# Fitting a nanobody to citrate lyase subunit gamma

A lysine extends its long, positively charged side chain from a strand of citrate lyase subunit gamma, amid glutamates, small polar residues and a few greasy ones. This protein, from an unclassified Oceanispirochaeta, is our target, and the binder is a nanobody. Every structure and outcome here comes from computation, not measurement.

Target sequence: MQRSSDLETSAGSTGKSDVLVTVQRIKGDLKIELKSTLKNLYSESQKLIIKDTVNKLKEDHLLISVEDNQALDFVLKARLKAAVSALQRTEESS

Starting nanobody: DVQLQASGGGSVQAGGSLRLSCVASQNIFSKFSMGWYRQVPGSQRERVALIASDDEYYAGSVEGRFTISRDNAKNSIYLQMNNLKPEDSAVYYCRAFAGGLYWGQGTQVTVSS

Computed backbone of the complex, before any changes:
């Protein structure tokens, strides 16, 4: 089945204590772009959370753009799951 | 506040070429993913090209015909569009994936047969 949509989906916001997650299908391996107000301090931990969450959702070949404004880990996971699920629904209906 | 300005659209016959430009009001292109999207009235916007780090991605319908590029010194990204087809007619937008979901103003491309 071709997942041919070049659409993006997103969840969350750049507001305080939130995180904006944007997910796009790409032809290569998983790529993560992470920006955080606490850059360097938590970036490796957040990358591991993203990789683990994507793996549990049985997904690959995604560009995941994350703009974090001090979100807690469970918020990051929730936004990522929401964005990935929305992308899957969009691809299924196209 | 980041402002994006897309330009370079116009009318061209099928088989022709156009080069779109997108200029940012701030130096954001070296640190952020950027993309070109297009929209035909009544349809959702679709991604035609994306540059993330040094990797380029293209929609299948434009692969081999369109090339995205970046000039960090001029705060600009470009879309070289070759061998244009009538189905490429659309409003083209550039986009940054930083500072929220940010869209530039669109530029119209019209390809006549």
């Amino acid at each position: 089945m071709q997942r041919s949509s070049d659409l993006e989906t997103s969840a969350g916001s750049t507001g305080k204590s939130d995180v904006l997650v944007t997910v796009q299908r790409i032809k290569g391996d998983l790529k993560i772009e992470l920006k955080s107000t606490l850059k360097n301090l938590y970036s490796e931990s957040q990358k591991l959370i993203i990789k683990d969450t994507v793996n549990k959702l049985k997904e690959d070949h995604l560009l995941i753009s994350v703009e974090d404004n001090q979100a807690l880990d469970f918020v990051l996971k929730a936004r990522l799951k929401a964005a990935v699920s929305a992308l899957q629904r969009t691809e299924e209906s196209s | 506040d980041v402002q994006l300005q897309a330009s370079g659209g116009g009318s061209v016959q099928a088989g022709g070429s156009l080069r779109l430009s997108c200029v940012a009001s701030q130096n954001i292109f070296s640190k952020f993913s950027m993309g070109w999207y297009r929209q035909v009235p009544g349809s959702q916007r679709e991604r035609v090209a994306l540059i993330a780090s040094d990797d380029e991605y293209y929609a299948g319908s434009v692969e081999g015909r369109f090339t995205i590029s970046r000039d960090n010194a001029k705060n600009s990204i470009y879309l070289q569009m070759n061998n244009l087809k009538p189905e490429d007619s659309a409003v083209y937008y550039c986009r940054a994936f930083a500072g929220g979901l940010y869209w530039g103003q669109g530029t119209q491309v019209t390809v006549s047969s």

Numbering is sequential along each chain, with no antibody scheme. At the start, the binder's CDR2 loop meets the target's lysine, Lys31, while CDR3 lies across the strands bearing target Thr22 and Glu67. Each trial alters the current lead and is compared with it.

## Trial 1: Gly100 to Ser

How does Gly100 to Ser, in CDR3, alter recognition of the target?

Result: Predicted recognition worsens, and the starting design stays.

The glycine's backbone hydrogen-bonds to target Glu67, whereas the serine variant has no reliable placement. A side chain may disturb the loop in this setting.

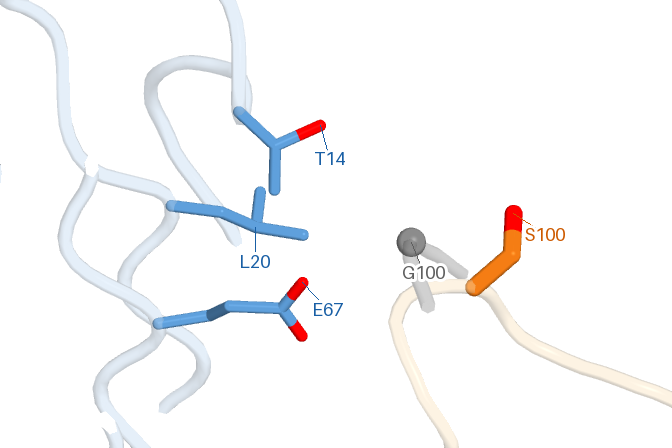
Gly100 to Ser near target Leu20 and Glu67, with the old side chain gray, the new one orange and target residues blue. Dashes in these pictures mark polar contacts in a single prediction; the text follows the consensus of the predictions, so the two can differ.

## Trial 2: Leu101 to Phe

Does Leu101 to Phe, in CDR3, loosen the binder's hold?

Result: No, the predicted hold becomes far firmer, and this is now the current lead.

Leucine rests against target Leu20; phenylalanine lies on target Thr22 and Ser65 instead, and the binder shifts. Its Phe32 and Phe97 move onto target Glu33, while its Tyr37 loses a hydrogen bond to target Glu8. A flat ring plausibly covers the short side chains well, though the repositioning may contribute too.

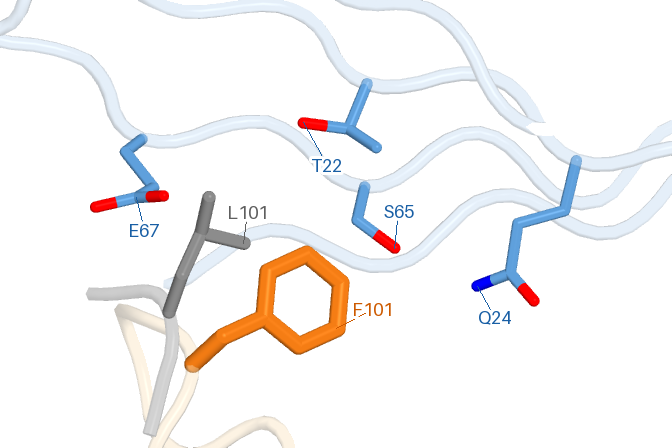
Leu101 to Phe near target Thr22 and Ser65, with the old binder laid onto the new pose.

## Trial 3: Asp55 to Asn

If built, would the CDR2 variant Asp55 to Asn outbind the current lead?

Result: Probably not; it is predicted to fall far short.

Aspartate nestles against target Lys31 and forms a salt bridge with it. Asparagine is similar in size but neutral, and leaves the pose uncertain, suggesting that the charge matters.

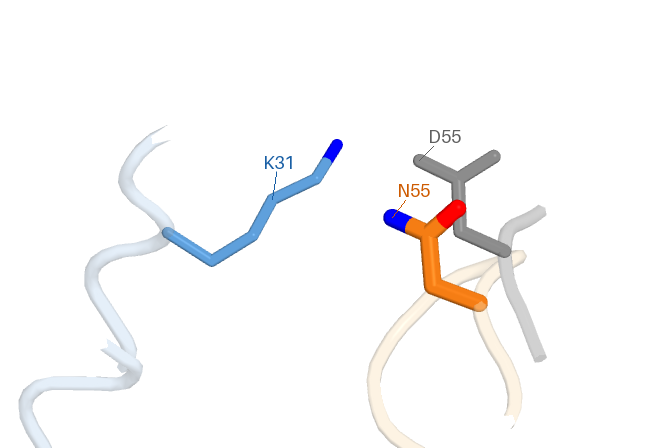
Asp55 to Asn beside target Lys31.

## Trial 4: Asp55 to Glu

Does Asp55 to Glu push affinity up or down?

Result: Neither, it seems; predicted affinity is about level, so Asp55 stays.

The longer acid keeps both the packing and the salt bridge with target Lys31. Binder Ser53 also meets that lysine, and binder Tyr57 reaches target Lys27 and Gly28, without evident benefit. Charge appears to count for more than length at position 55.

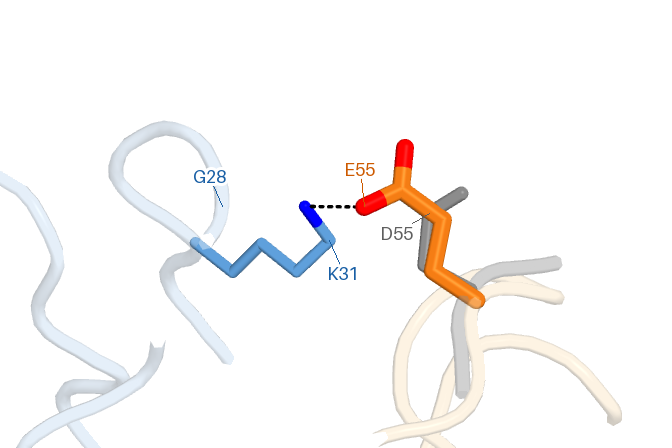
Asp55 to Glu with target Gly28 and Lys31.

## Trial 5: Leu50 to Trp

What does Leu50 to Trp, in CDR2, do to recognition?

Result: Modelled recognition becomes much worse.

Leucine makes a hydrophobic contact with target Leu63. Tryptophan instead meets target Ser5 and Asp6 and hydrogen-bonds to Gln24. The pose shifts, and binder Arg47 gains a salt bridge to target Glu8 but loses its bond to the target's Arg25 backbone. The ring is probably too bulky for the leucine's place.

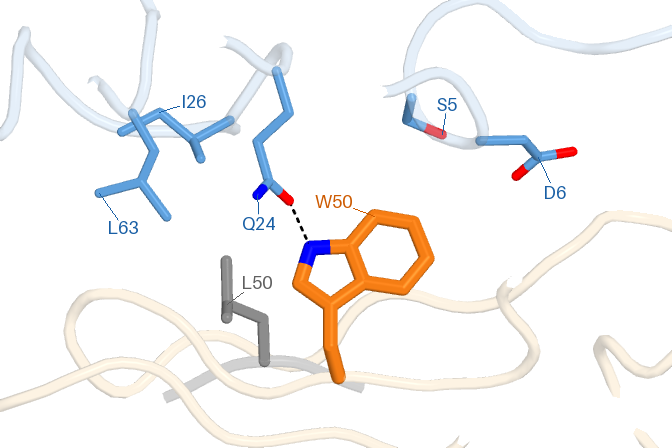
Leu50 to Trp among target Ser5, Asp6, Gln24 and Leu63.

## Trial 6: Phe97 to Asn

Might Phe97 to Asn, in CDR3, reduce the binder's grip?

Result: Yes, the computed grip is greatly reduced.

Phenylalanine spreads across target Glu33, Ser65 and Glu67. With asparagine, no dependable complex emerges. A small amide presumably cannot replace a ring that covers neighbouring strands, including the nonpolar stems of their glutamates.

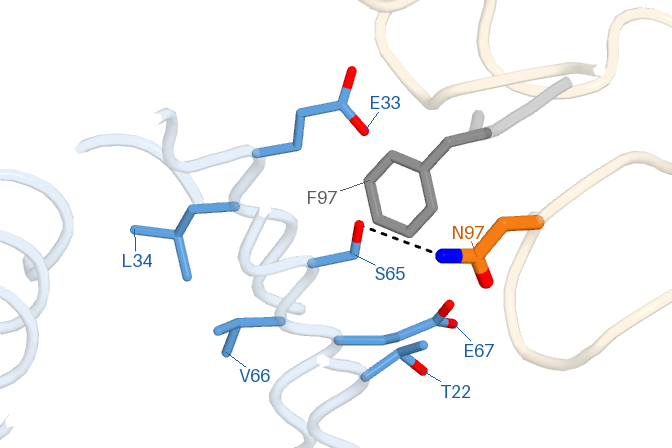
Phe97 to Asn near target Glu33, Ser65 and Glu67.

## Trial 7: Phe32 to Trp, Leu50 to Met, Arg95 to Asn

Would combining Phe32 to Trp, Leu50 to Met and Arg95 to Asn beat the current lead?

Result: Probably not; predicted binding is far weaker.

In the lead, CDR1's Phe32 touches target Glu33, Leu50 meets target Leu63, and CDR3's Arg95 forms a salt bridge with target Glu8. The variant has no settled pose. Losing the arginine's charge is a plausible cause, but the substitutions cannot be separated.

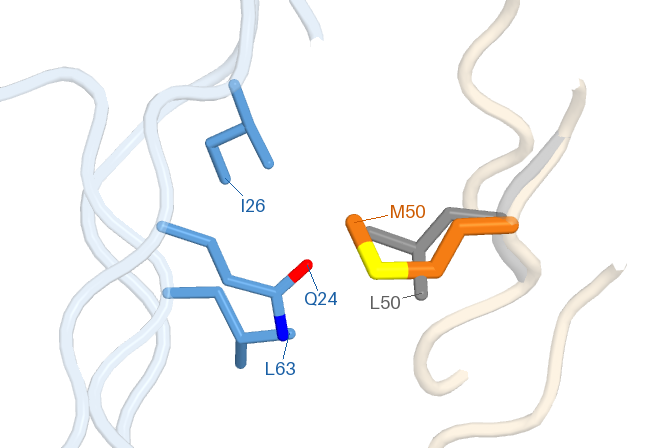
Leu50 to Met near target Gln24, Ile26 and Leu63, with the variant laid onto the earlier pose.

## Trial 8: Ala98 to Ile, Gly99 to Leu, Phe101 to Trp

Which way do Ala98 to Ile, Gly99 to Leu and Phe101 to Trp move affinity?

Result: Down, and steeply, in the prediction.

These CDR3 substitutions add bulk without adding contact. Position 98 still has no steady partner, and position 99 still only grazes target Lys35 and Glu67. Trp101 keeps target Ser65 but loses Thr22, and binder Phe32 leaves target Glu33.

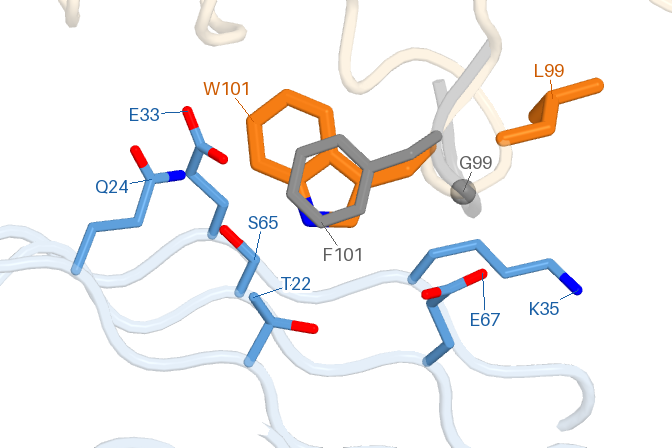
Phe101 to Trp and Gly99 to Leu near target Thr22, Lys35, Ser65 and Glu67.

## Trial 9: Ser53 to Glu, Phe97 to Trp, Gly100 to Ser

How do Ser53 to Glu, Phe97 to Trp and Gly100 to Ser change recognition?

Result: Predicted recognition improves, and all three carry forward into the current lead.

In CDR2, Ser53 only brushes target Lys31, while glutamate forms a salt bridge with it. Trp97 keeps the phenylalanine's partners and adds target Val66. Ser100 turns a faint contact with target Glu67 into a hydrogen bond.

No single substitution can claim the gain. Ser100 alone hurt the starting design, so either its new surroundings suit it or the others outweigh its cost.

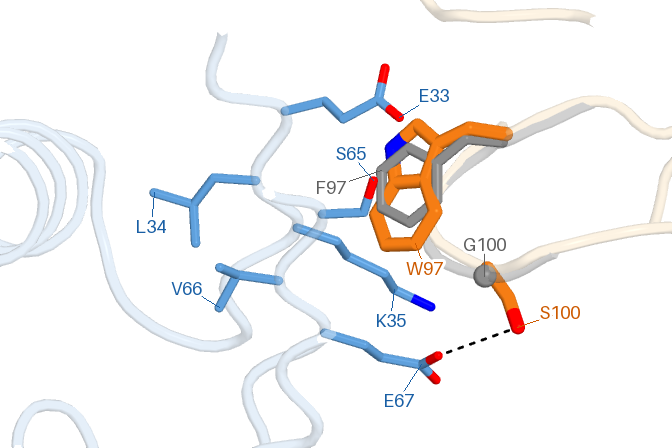
Phe97 to Trp and Gly100 to Ser near target Glu33, Ser65, Val66 and Glu67.

## Trial 10: Phe101 to Leu

Does changing Phe101 to Leu weaken the hold?

Result: Yes, the modelled hold is weaker.

The ring covers target Thr22 and Ser65, whereas leucine finds no lasting contact. Being hydrophobic is apparently not enough; the ring's shape and reach seem to matter.

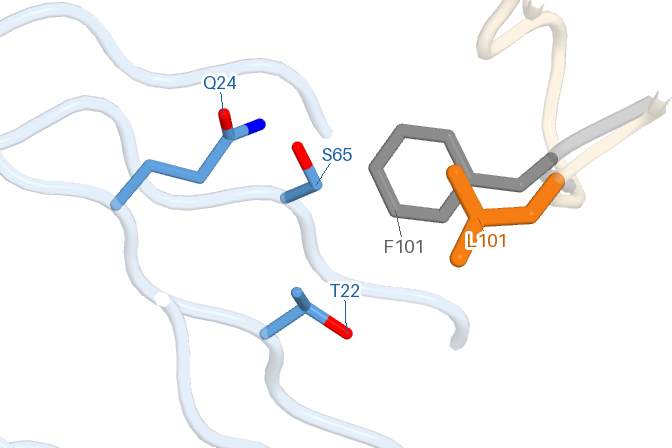
Phe101 to Leu near target Thr22, Gln24 and Ser65.

## Trial 11: Phe101 to Arg

Would a binder with Phe101 to Arg outperform the current lead?

Result: Probably not; its computed binding lags far behind.

Arginine gives up target Thr22 and Ser65 for a salt bridge with target Glu8. Binder Arg95 already pairs with that glutamate, so another positive charge may offer little in exchange for the lost packing.

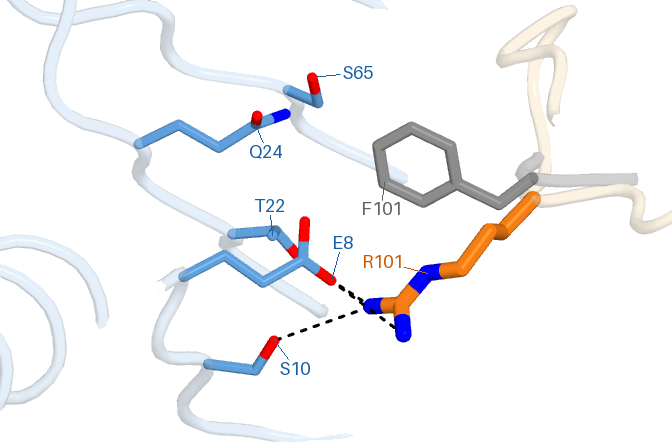
Phe101 to Arg with target Glu8, Thr22 and Ser65.

## Trial 12: Glu53 to Ser, Asp55 to Ser, Gly99 to Ser

Do Glu53 to Ser, Asp55 to Ser and Gly99 to Ser raise or lower affinity?

Result: They sharply lower predicted affinity.

The acids that pair with target Lys31 are gone, as is the glycine skimming target Lys35 and Glu67, and the binder cannot be placed with confidence. This fits a need for negative charge by Lys31, although Ser99 may contribute.

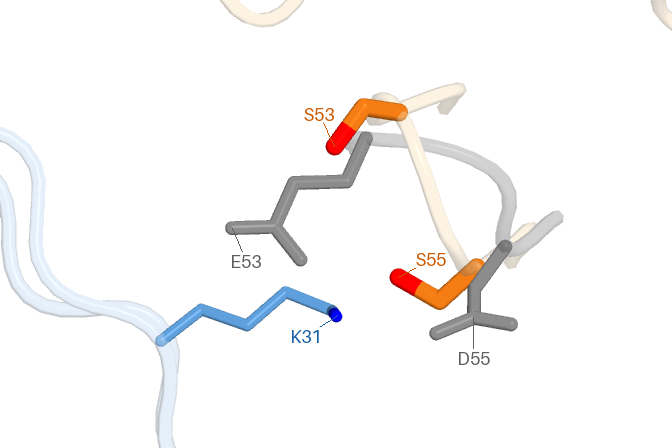
Asp55 to Ser and Glu53 to Ser beside target Lys31, with the variant laid onto the earlier pose.

## Trial 13: Ala52 to Glu

How does Ala52 to Glu, in CDR2, affect recognition?

Result: Recognition is predicted to worsen greatly.

Alanine sits against target Lys31. Glutamate keeps that contact and adds a salt bridge, but binder Asp55 loses its packing against the lysine. With Glu53 and Asp55 already present, another acid may crowd and repel its neighbours.

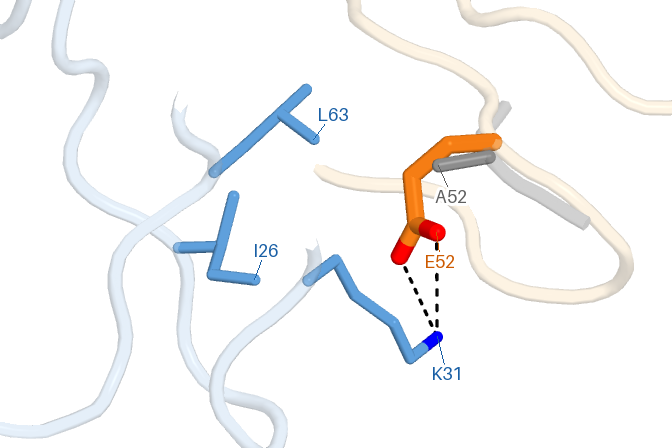
Ala52 to Glu near target Ile26, Lys31 and Leu63.

## Trial 14: Phe32 to Leu, Ala52 to Val, Tyr57 to Leu

Is the hold reduced by Phe32 to Leu, Ala52 to Val and Tyr57 to Leu?

Result: Yes, the expected hold is looser.

Position 32 stays marginal to target Glu33. Val52 only brushes target Lys31, and CDR2's Leu57 keeps target Ile26 but loses the tyrosine's contact with Lys31. Binder Asp55 also stops lying against that lysine, and binder Glu63 loses its salt bridge to target Lys27. New hydrogen bonds to target Glu8 and Gly28 apparently fail to compensate.

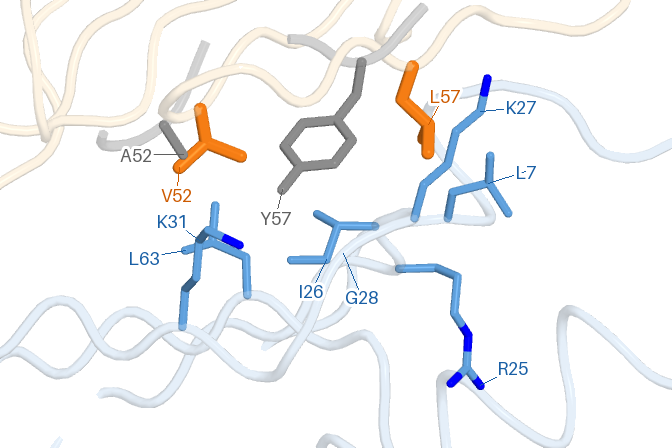
Tyr57 to Leu and Ala52 to Val near target Ile26, Lys27 and Lys31.

## Trial 15: Ala52 to Gly, Asp55 to Asn, Ser100 to Asn

If made together, would Ala52 to Gly, Asp55 to Asn and Ser100 to Asn surpass the current lead?

Result: Probably not; modelled binding falls far short.

The original residues touch target Lys31, pair with its charge and hydrogen-bond to target Glu67, respectively. The variant yields no trustworthy pose. Asn55 did the same alone in an earlier lead, so this says little about the other substitutions.

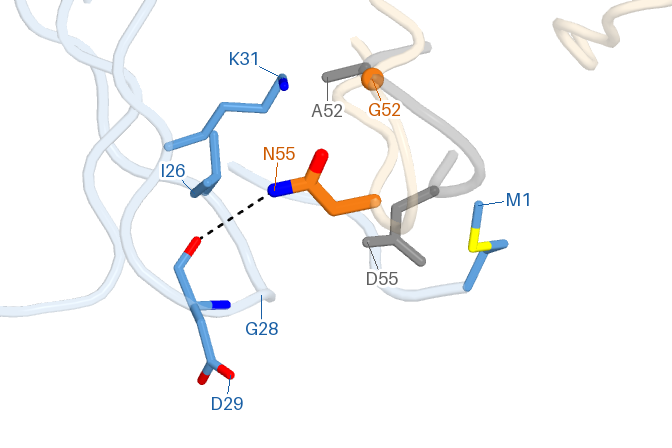
Asp55 to Asn and Ala52 to Gly near target Ile26, Gly28 and Lys31.

## Trial 16: Ser33 to Arg, Arg95 to Tyr, Phe101 to Tyr

Where do Ser33 to Arg, Arg95 to Tyr and Phe101 to Tyr take affinity?

Result: Far down, according to the prediction.

CDR1's Ser33 hydrogen-bonds to target Glu33 through both backbone and side chain, Arg95 pairs with target Glu8, and Phe101 covers target Thr22 and Ser65. Replacing them leaves the pose unresolved, so the contacts cannot identify a culprit.

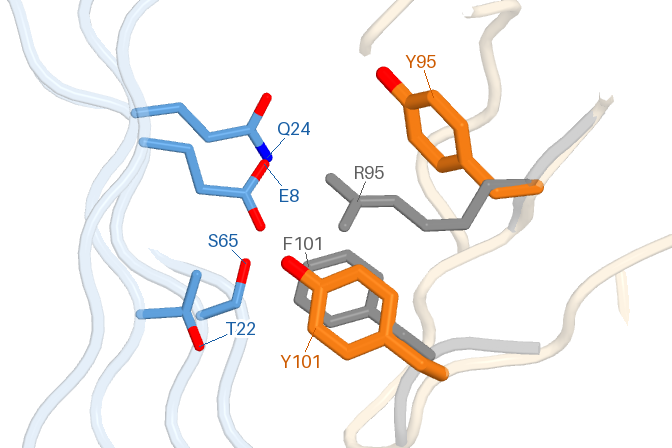
Phe101 to Tyr and Arg95 to Tyr near target Glu8, Thr22 and Ser65, with the variant laid onto the earlier pose.

## Trial 17: Leu50 to Met, Asp55 to Asn, Arg95 to Lys

What happens to recognition with Leu50 to Met, Asp55 to Asn and Arg95 to Lys?

Result: Computed recognition deteriorates badly.

The substitutions look conservative, yet the contacts with target Leu63, Lys31 and Glu8 give way to an uncertain complex. Asn55 could suffice to explain this, leaving open whether methionine or lysine is tolerated.

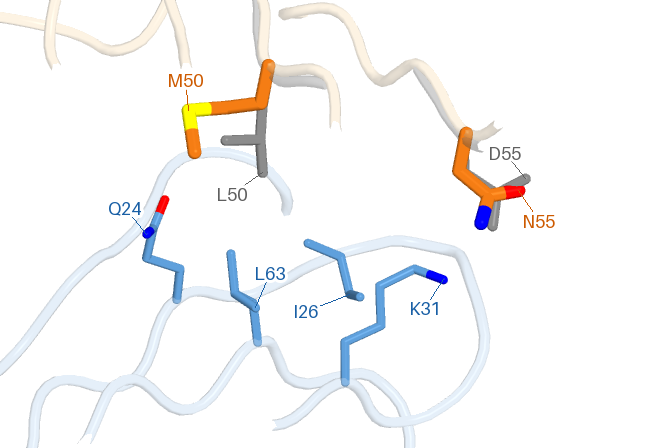
Leu50 to Met and Asp55 to Asn near target Lys31 and Leu63, with the variant laid onto the earlier pose.

## Trial 18: Trp97 to Leu, Gly99 to Ser, Phe101 to Leu

Do Trp97 to Leu, Gly99 to Ser and Phe101 to Leu cost the binder any grip?

Result: Yes, the predicted grip is far weaker.

CDR3 loses the rings that span the target from Thr22 to Glu33 and Glu67, along with its lightly touching glycine, and no convincing pose remains. Leu101 alone was less damaging, so the other changes probably add to the loss.

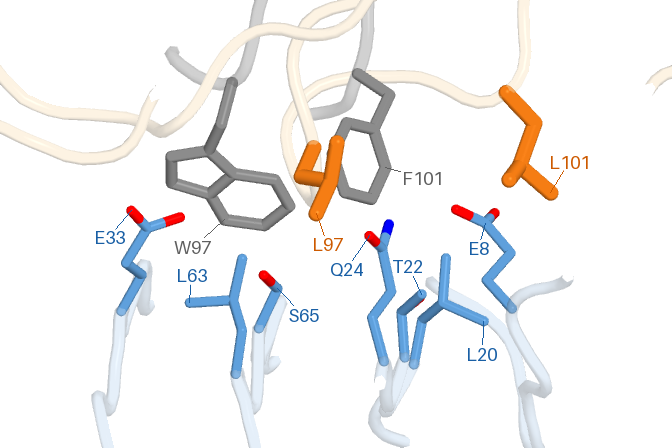
Trp97 to Leu and Phe101 to Leu near target Thr22, Glu33 and Ser65.

## The best design

The lead from trial 9 is best overall, combining Leu101 to Phe with Ser53 to Glu, Phe97 to Trp and Gly100 to Ser. Its interface is confidently modelled, and its predicted binding is far better than the start's.

Final nanobody: DVQLQASGGGSVQAGGSLRLSCVASQNIFSKFSMGWYRQVPGSQRERVALIAEDDEYYAGSVEGRFTISRDNAKNSIYLQMNNLKPEDSAVYYCRAWAGSFYWGQGTQVTVSS

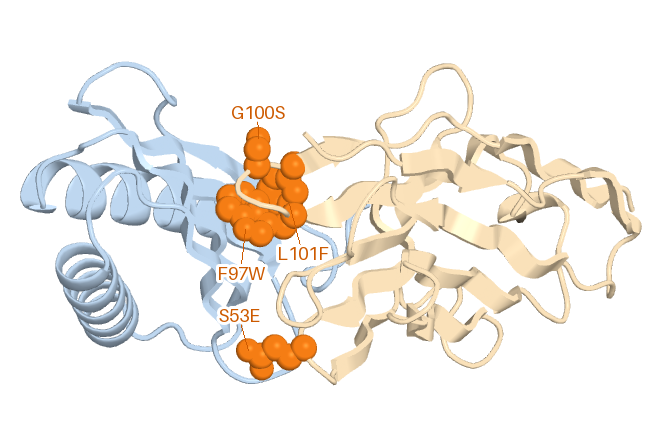
The whole final complex, with the target pale blue, the binder pale orange and side chains that differ from the start as orange spheres.

## What this target wants

The predictions favor aromatic rings in CDR3: phenylalanine at 101 over target Thr22 and Ser65, and tryptophan or phenylalanine at 97 across target Glu33, Ser65 and Glu67. Around target Lys31, they favor an acid at binder position 55, a small alanine at 52, and leucine at 50 against nearby target Leu63.

The best design also pairs Glu53 and Tyr57 with target Lys31, Arg95 with target Glu8, and Ser33 and Ser100 with target Glu33 and Glu67, though their individual benefits are unproven. Its framework Arg47 hydrogen-bonds to target Gln24, and Glu63 pairs with target Lys27.

The predictions argue against neutralizing position 55, placing an acid at 52 or tryptophan at 50, and trading either CDR3 ring for a nonaromatic side chain, even when the trade brings a new salt bridge.